Client: A lysine on one helix of my target, a DUF3806 domain-containing protein from Betaproteobacteria, meets both backbone and an aspartate of my 94-residue minibinder.

The target is: MASANAQDQKIFPLTPDDLALQVRQRAVVEKFLSSEDLRERYPSPAGKLGALRALLKGKVFSATQTYELQAMGIVLGDVFVQDMGFKWVIVQDSVGRDFALQYKDSSVFLFPLTMISKRVEQGEDVDVFDLYNGIAAEASAQLQTAGYAKP

The starting binder is: MREEYRRAIEELDEILREHGLRIRDMTIIVIVVRSGGEGVEAARELFRELRRYPVDILIVIEVEDEEELEERIEELRERYPEIPDEAIELLARV

Co-folded model of the target and the binder:
């Protein structure tokens, strides 16, 4: 096994370039905070979900705008971080290098970038509160089975 | 070895498709493996290959023996009744 050419699944912290990319991705959503109410609530988990719901209801991004749809996935990922205590990590192996969320040292991984985009691309009218709550419930159930306290 | 896991996942997708499902539509995929070197390597390979699909949640569960494996499979059947049994058994037997 040559370490230079070996492709193992590895979990890494985000690099400065990764963080800079996420800032740009968040800006895609944040520039649409058009009302004082949205801006004041946005720092909270429910406020972020509300901002995403407004973009989806308004159909601001088409099914072909993959970058913008995945930027909404980054903000959705932030809700999991803030509300449940997941952390951003990089998963890297021979398949690719992706943003993911991991709960502490568990084997529970979330892939939020495609949560919204895959559904919009299939023509679904996404209810982002139901989407978040459903995924959170599944993740929480598996974490409890694995011996973690309810997040 | 890599092709074996890719083929198994493609077979899973075919089974799901027969029931109107797709791996890409799955909210959660749970990988259940036996403890030990072979189980850990299988989990790593499956985790890697499943990342080719836009799934929402991936989880690896290690079990100690066949009794615990069967117990975990039954829990998955109860929680996800919409998933065909042969799809659950294929994933659990890797």
């Amino acid at each position: 096994m040559a370490s230079a050419n070996a492709q193992d699944q590895k979990i890494f912290p985000l690099t400065p370039d990764d963080l800079a990319l996420q800032v740009r991705q968040r800006a895609v959503v944040e520039k649409f905070l058009s009302s004082e109410d949205l801006r004041e609530r946005y720092p909270s988990p429910a406020g972020k979900l509300g901002a995403l719901r407004a973009l989806l209801k308004g159909k601001v991004f088409s099914a072909t705008q993959t970058y913008e749809l995945q930027a909404m996935g980054i903000v959705l990922g932030d809700v999991f971080v803030q509300d449940m205590g997941f952390k951003w990590v990089i998963v890297q192996d021979s398949v690719g290098r992706d943003f993911a969320l991991q709960y502490k040292d568990s084997s529970v991984f979330l892939f939020p970038l495609t949560m919204i985009s895959k559904r919009v691309e299939q023509g679904e009218d996404v209810d982002v509160f139901d989407l978040y709550n459903g995924i959170a419930a599944e993740a929480s159930a598996q974490l409890q089975t694995a011996g973690y306290a309810k997040p | 070895m890599r092709e074996e896991y890719r083929r198994a996942i493609e077979e899973l997708d075919e089974i799901l498709r027969e029931h109107g499902l797709r791996i890409r539509d799955m909210t959660i995929i749970v990988i259940v493996v036996r403890s030990g070197g072979e189980g850990v390597e299988a989990a790593r390979e499956l985790f890697r290959e499943l990342r080719r699909y836009p799934v929402d949640i991936l989880i690896v569960i290690e079990v100690e023996d066949e009794e615990e494996l069967e117990e975990r499979i039954e829990e998955l059947r109860e929680r996800y009744p919409e998933i065909p049994d042969e799809a659950i058994e294929l994933l659990a037997r890797v």

Consultant: That is target K118. Nearby, the binder's second strand pairs with the target strand carrying F109. Every structure and binding effect here comes from computation rather than experiment. Residues are the binder's unless I assign them to the target.

Client: If we swap in R51M+Y80N, does the binder hold on any differently?

Consultant: Yes, its predicted hold is far weaker. Methionine keeps R51's packing but loses its salt bridges to target D93 and D98 and its hydrogen bonds to target backbone. N80 loses target E138. Either loss could matter.

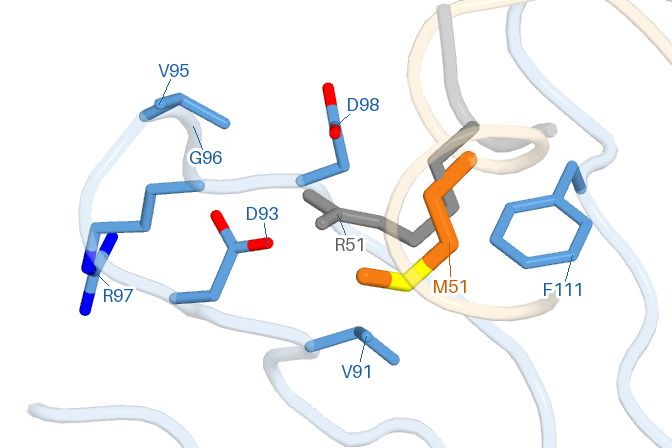
R51M near target D93, G96 and D98, with the old side chain gray, the new orange and target residues blue. Each close-up shows one of several predicted models, with close polar atoms joined by dashes; only those that persist from model to model count as bonds in the text.

Client: Should F47R+R52E bind worse than the working design?

Consultant: Yes, it is predicted to be far worse. On the second helix, R47 trades target Q9 and F109 for target F111, while E52 leaves target V95. Charged replacements probably suit these largely hydrophobic contacts poorly.

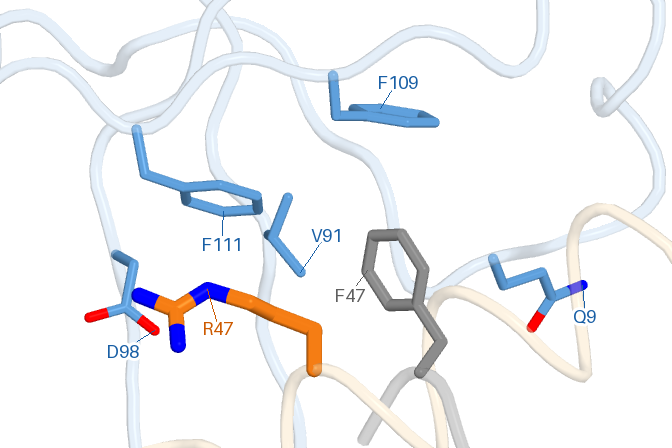
F47R near target Q9, F109 and F111.

Client: Does R24L+I28L+F47M leave affinity intact?

Consultant: No, predicted affinity drops sharply. Loop position 24 loses its backbone hydrogen bond to target K118, L28 only grazes target Q142, and M47 gives up target F109. Shape may matter as much as hydrophobicity.

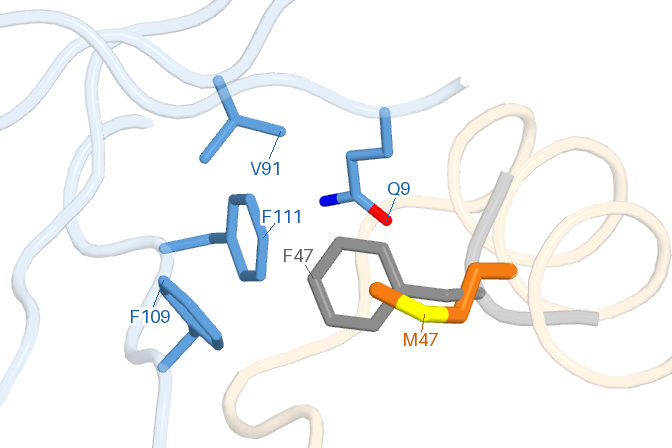
F47M near target Q9, V91 and F109.

Client: Is binding lower or higher after V55W+R72H?

Consultant: Much lower, as modelled. W55 rests against target F111, which valine hardly reaches, but R51 loses that ring and F47 loses target F109, suggesting crowding. The shorter H72 also drops a hydrogen bond to target Q142.

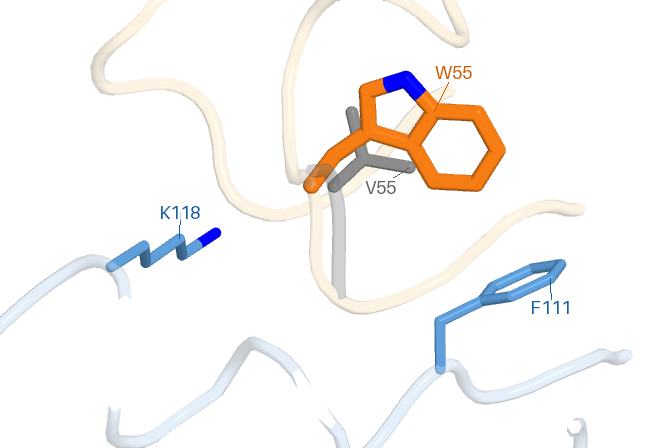
V55W near target F111 and K118.

Client: Does L16F+R44A lose or gain affinity?

Consultant: It gains predicted affinity and becomes the working design. Position 16, in the first helix, has no lasting target contact either way, while A44 and F47 both lose packing against target Q9. The contacts don't explain the gain.

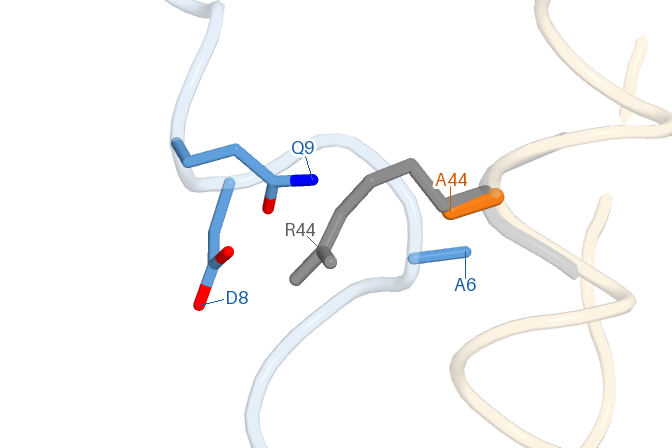
R44A near target A6, D8 and Q9.

Client: With T27I+L58I+I59V, does the hold change?

Consultant: Yes, the modelled hold improves, and this mutant carries forward. Loop residue I27 packs against target E138, a contact threonine lacks. On the strand, I58 retains target F109 and F111, and V59 retains target V108 and Q142. The added packing may help, as may isoleucine's preference for strands, but neither is isolated.

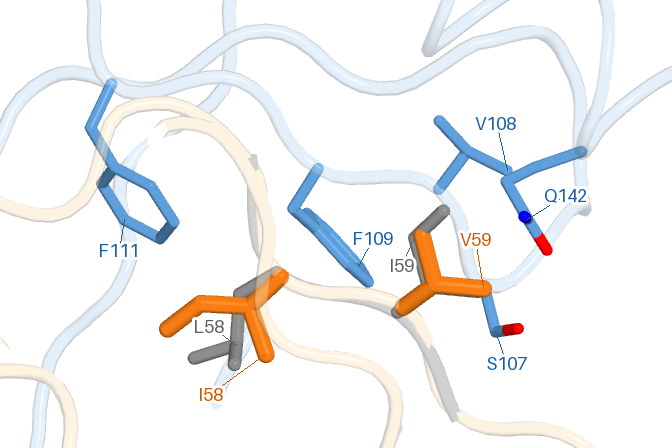
L58I+I59V along target V108, F109, F111 and Q142.

Client: Should we expect worse binding from E14R+P54D?

Consultant: Yes, far worse in the prediction. Position 14 stays off the interface. D54 keeps the backbone hydrogen bond to target K118 but loses proline's packing there, and M26 loses its bond to that lysine. Proline's rigidity may organize these loops.

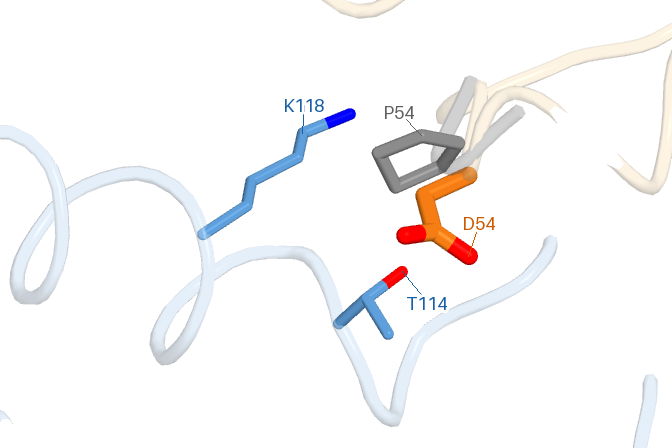
P54D near target T114 and K118.

Client: Is affinity preserved with P54Y+V55Y+V59S?

Consultant: No, computed affinity falls steeply. S59 hydrogen-bonds to target Q142 but surrenders hydrophobic packing against target V108. The tyrosines add no firm contact, and target K118 loses proline's packing and its bonds to R24 and M26.

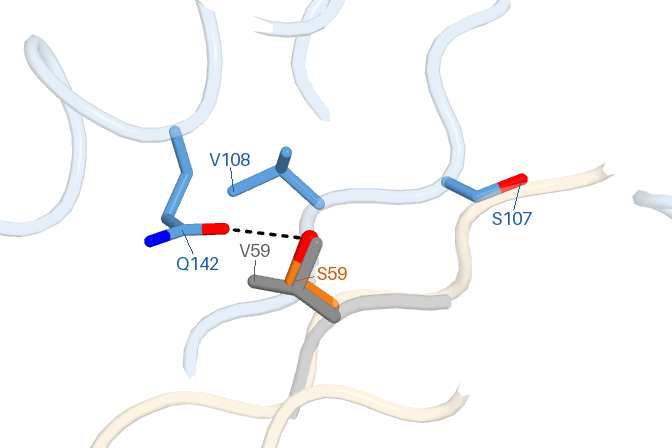
V59S near target V108 and Q142.

Client: Does binding go down or up with R52M+R79K+Y80E?

Consultant: Far down, by prediction. M52 still touches target V95, but K79 loses the salt bridge to target E138, and E80 loses tyrosine's hydrogen bond to it. Leaving that carboxylate without these partners is a plausible cause.

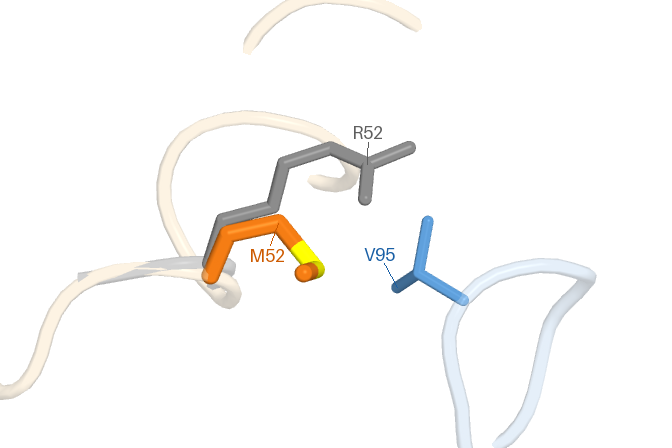
R52M beside target V95.

Client: Is E45W+V55D+I58Y a loss or a gain?

Consultant: A large predicted loss. W45 makes no stable contact, D55 stays marginal, and Y58 keeps the strand contacts. Elsewhere, F47 loses target F109, and R24 and M26 lose their bonds to target K118, so the damage may be indirect.

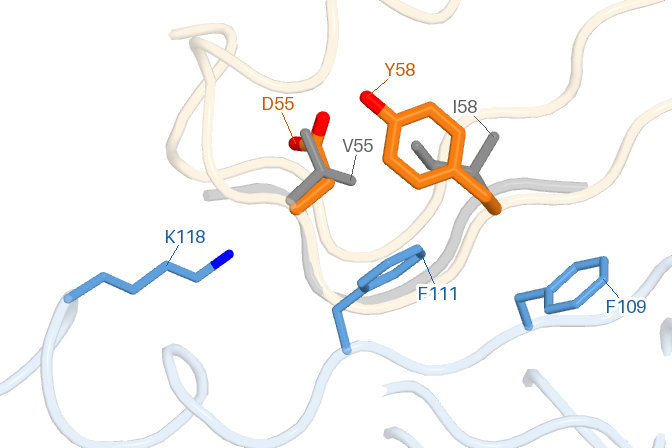
I58Y+V55D near target F109, F111 and K118.

Client: If we use I57V+Y80F, is the hold any different?

Consultant: Yes, it is expected to be much weaker. I57 fits among target L110, I135, E138 and A139, whereas valine, one carbon smaller, keeps only the leucine. F80 lacks the hydroxyl that bonds to target E138. Both small deletions remove contacts.

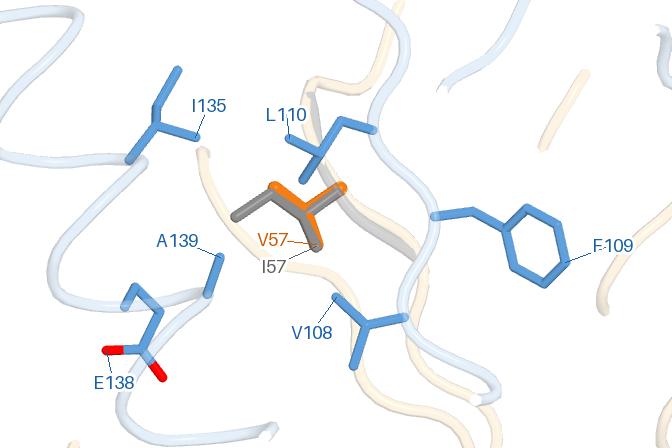
I57V among target L110, I135, E138 and A139.

Client: Should M26Q+V60I bind worse than the working design?

Consultant: No, it is predicted to bind better and becomes the working design. Q26 keeps the backbone bond to target K118. I60 keeps its strand pairing with target S107 and adds packing against target Q7 and S107, while F47 gains target V91. Fuller packing may explain it, though Q26 could contribute.

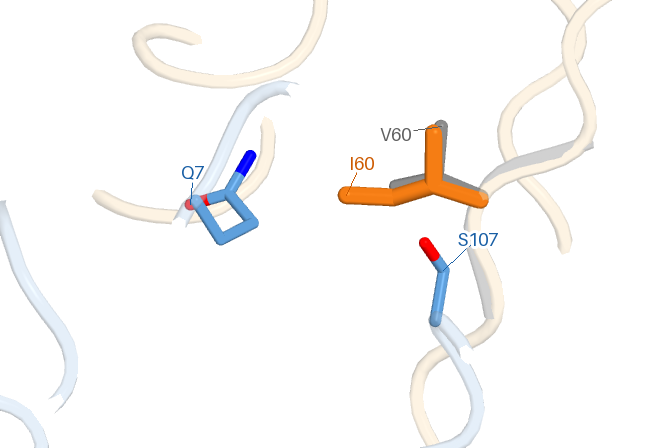
V60I beside target Q7 and S107.

Client: Does R48E+I58W+Y80I keep affinity intact?

Consultant: No, predicted affinity drops greatly, and no reliable bound arrangement emerges, so reasons are tentative. Glutamate could repel target D93, which R48 touches, tryptophan could crowd target F111, and isoleucine cannot replace tyrosine's bond to target E138.

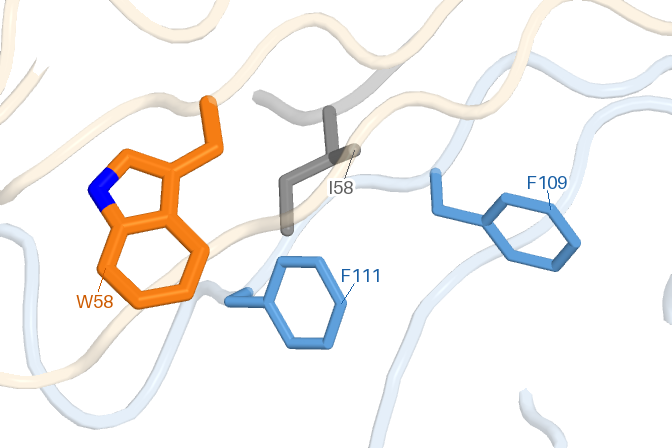
I58W near target F109 and F111, with the mutant laid onto the earlier design's pose.

Client: Is binding lower or higher after R2E+I60R?

Consultant: Far lower in the prediction, with the binder's placement again uncertain. R2 has no regular target contact, so suspicion falls on putting a long, charged side chain where I60 meets target Q7 and S107.

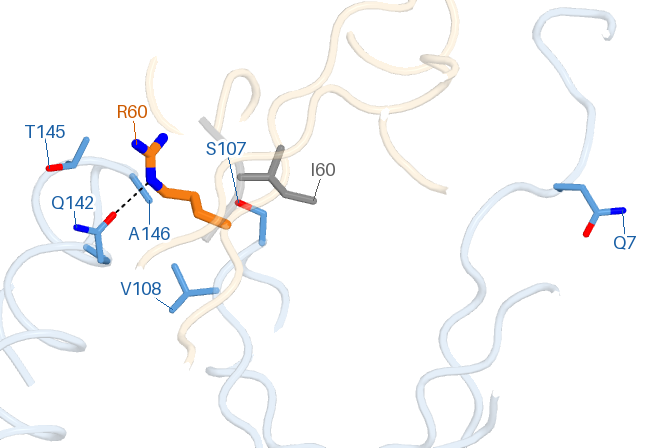
I60R near target Q7, S107 and V108.

Client: Does R24D+R51K+I58V lose or gain affinity?

Consultant: It loses a great deal of computed affinity. D24 and V58 keep their predecessors' contacts. K51 still bridges target D93 and D98, but loses target F111 and the bond to target G96's backbone. Charge alone may not replace arginine's broad, flat tip, although the other mutations could share responsibility.

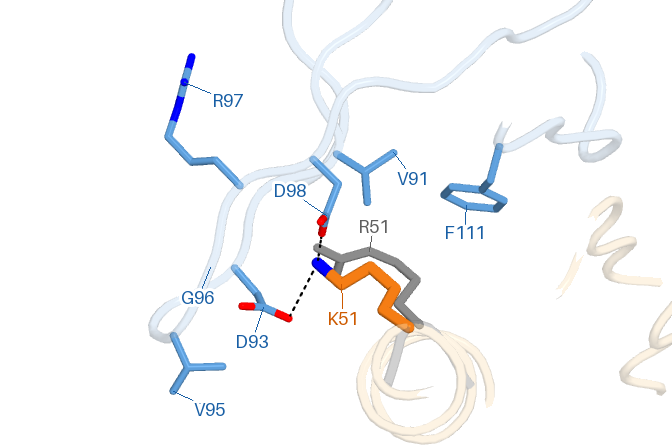
R51K near target D93, G96, D98 and F111.

Client: Does swapping in R24M+D25N+I60F alter the hold?

Consultant: Yes, the modelled hold is far weaker. Yet M24 and N25 keep the bonds to target K118 and Q122, and F60 adds target F109 to isoleucine's contacts. The contacts leave this loss unexplained.

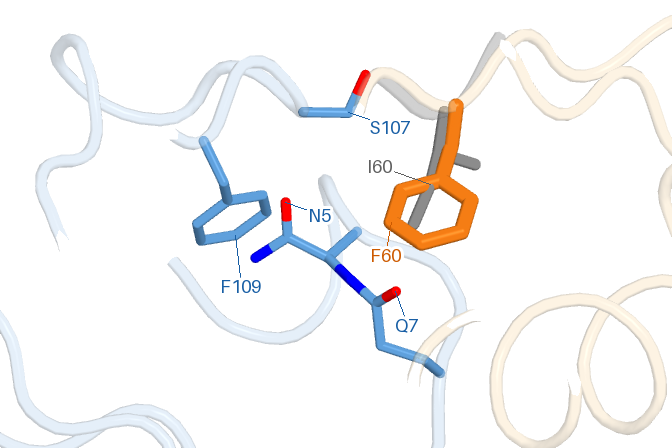
I60F near target Q7, S107 and F109.

Client: Should A44R+I58L bind worse?

Consultant: No, it is predicted to bind about the same, and the working design stays. R44 finds no lasting partner, and L58 keeps isoleucine's contacts with target F109 and F111. Both restore starting residues, hinting that their companion mutations matter more in the earlier gains.

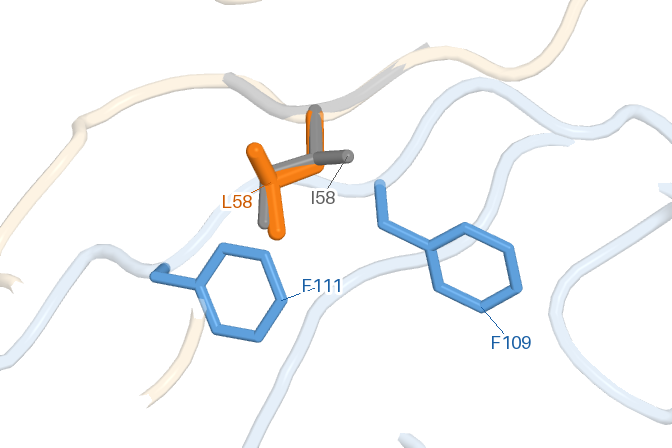
I58L beside target F109 and F111.

Client: Does affinity stay intact with F47Y+I58L+I60V?

Consultant: No, expected affinity falls sharply. Y47 meets target D98 and F111 but leaves target Q7, V91 and F109, perhaps because its hydroxyl suits that patch poorly. L58 keeps its contacts, while V60 loses isoleucine's packing.

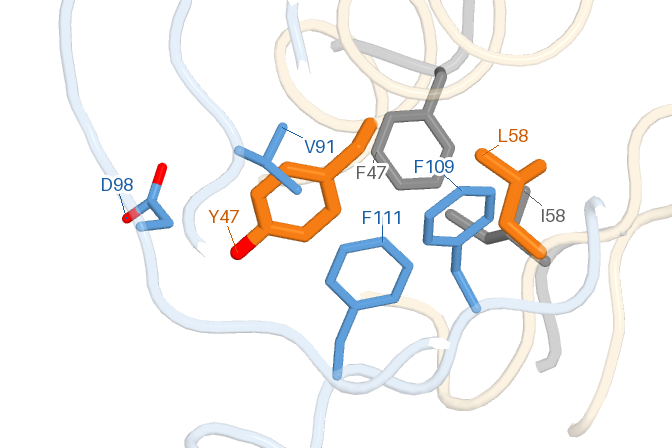
F47Y+I58L near target V91, D98, F109 and F111, with the old binder laid onto the new pose.

Client: Which design is best overall?

Consultant: The one carrying L16F+M26Q+T27I+R44A+L58I+I59V+V60I. It is predicted to bind far better than the start, with a confidently modelled interface.

Its sequence is: MREEYRRAIEELDEIFREHGLRIRDQIIIVIVVRSGGEGVEAAAELFRELRRYPVDIIVIIEVEDEEELEERIEELRERYPEIPDEAIELLARV

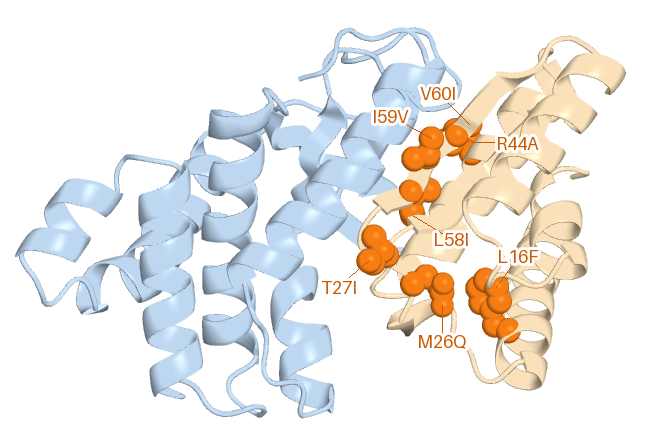
The final complex, with the target pale blue, the binder pale orange and side chains that differ from the start as orange spheres.

Client: What does this target want from a binder?

Consultant: The mutations come in groups, so individual preferences are inferred. The predictions favor an aliphatic strand paired with target S107 and F109: isoleucine at 57 and 60, isoleucine or leucine at 58, and a small hydrophobe such as valine at 59. On the second helix, they favor phenylalanine at 47 against the target's aromatic patch, and arginine at 51 for target D93 and D98.

Around target K118, they favor keeping P54, the D56 salt bridge and the backbone bonds from positions 24 and 26. Target E138 is best served by R79 and Y80. They argue against aromatic bulk at 55, 58 or 60, charge at 47 or 60, and assuming that conservative swaps at 47, 51, 57 or 80 are harmless.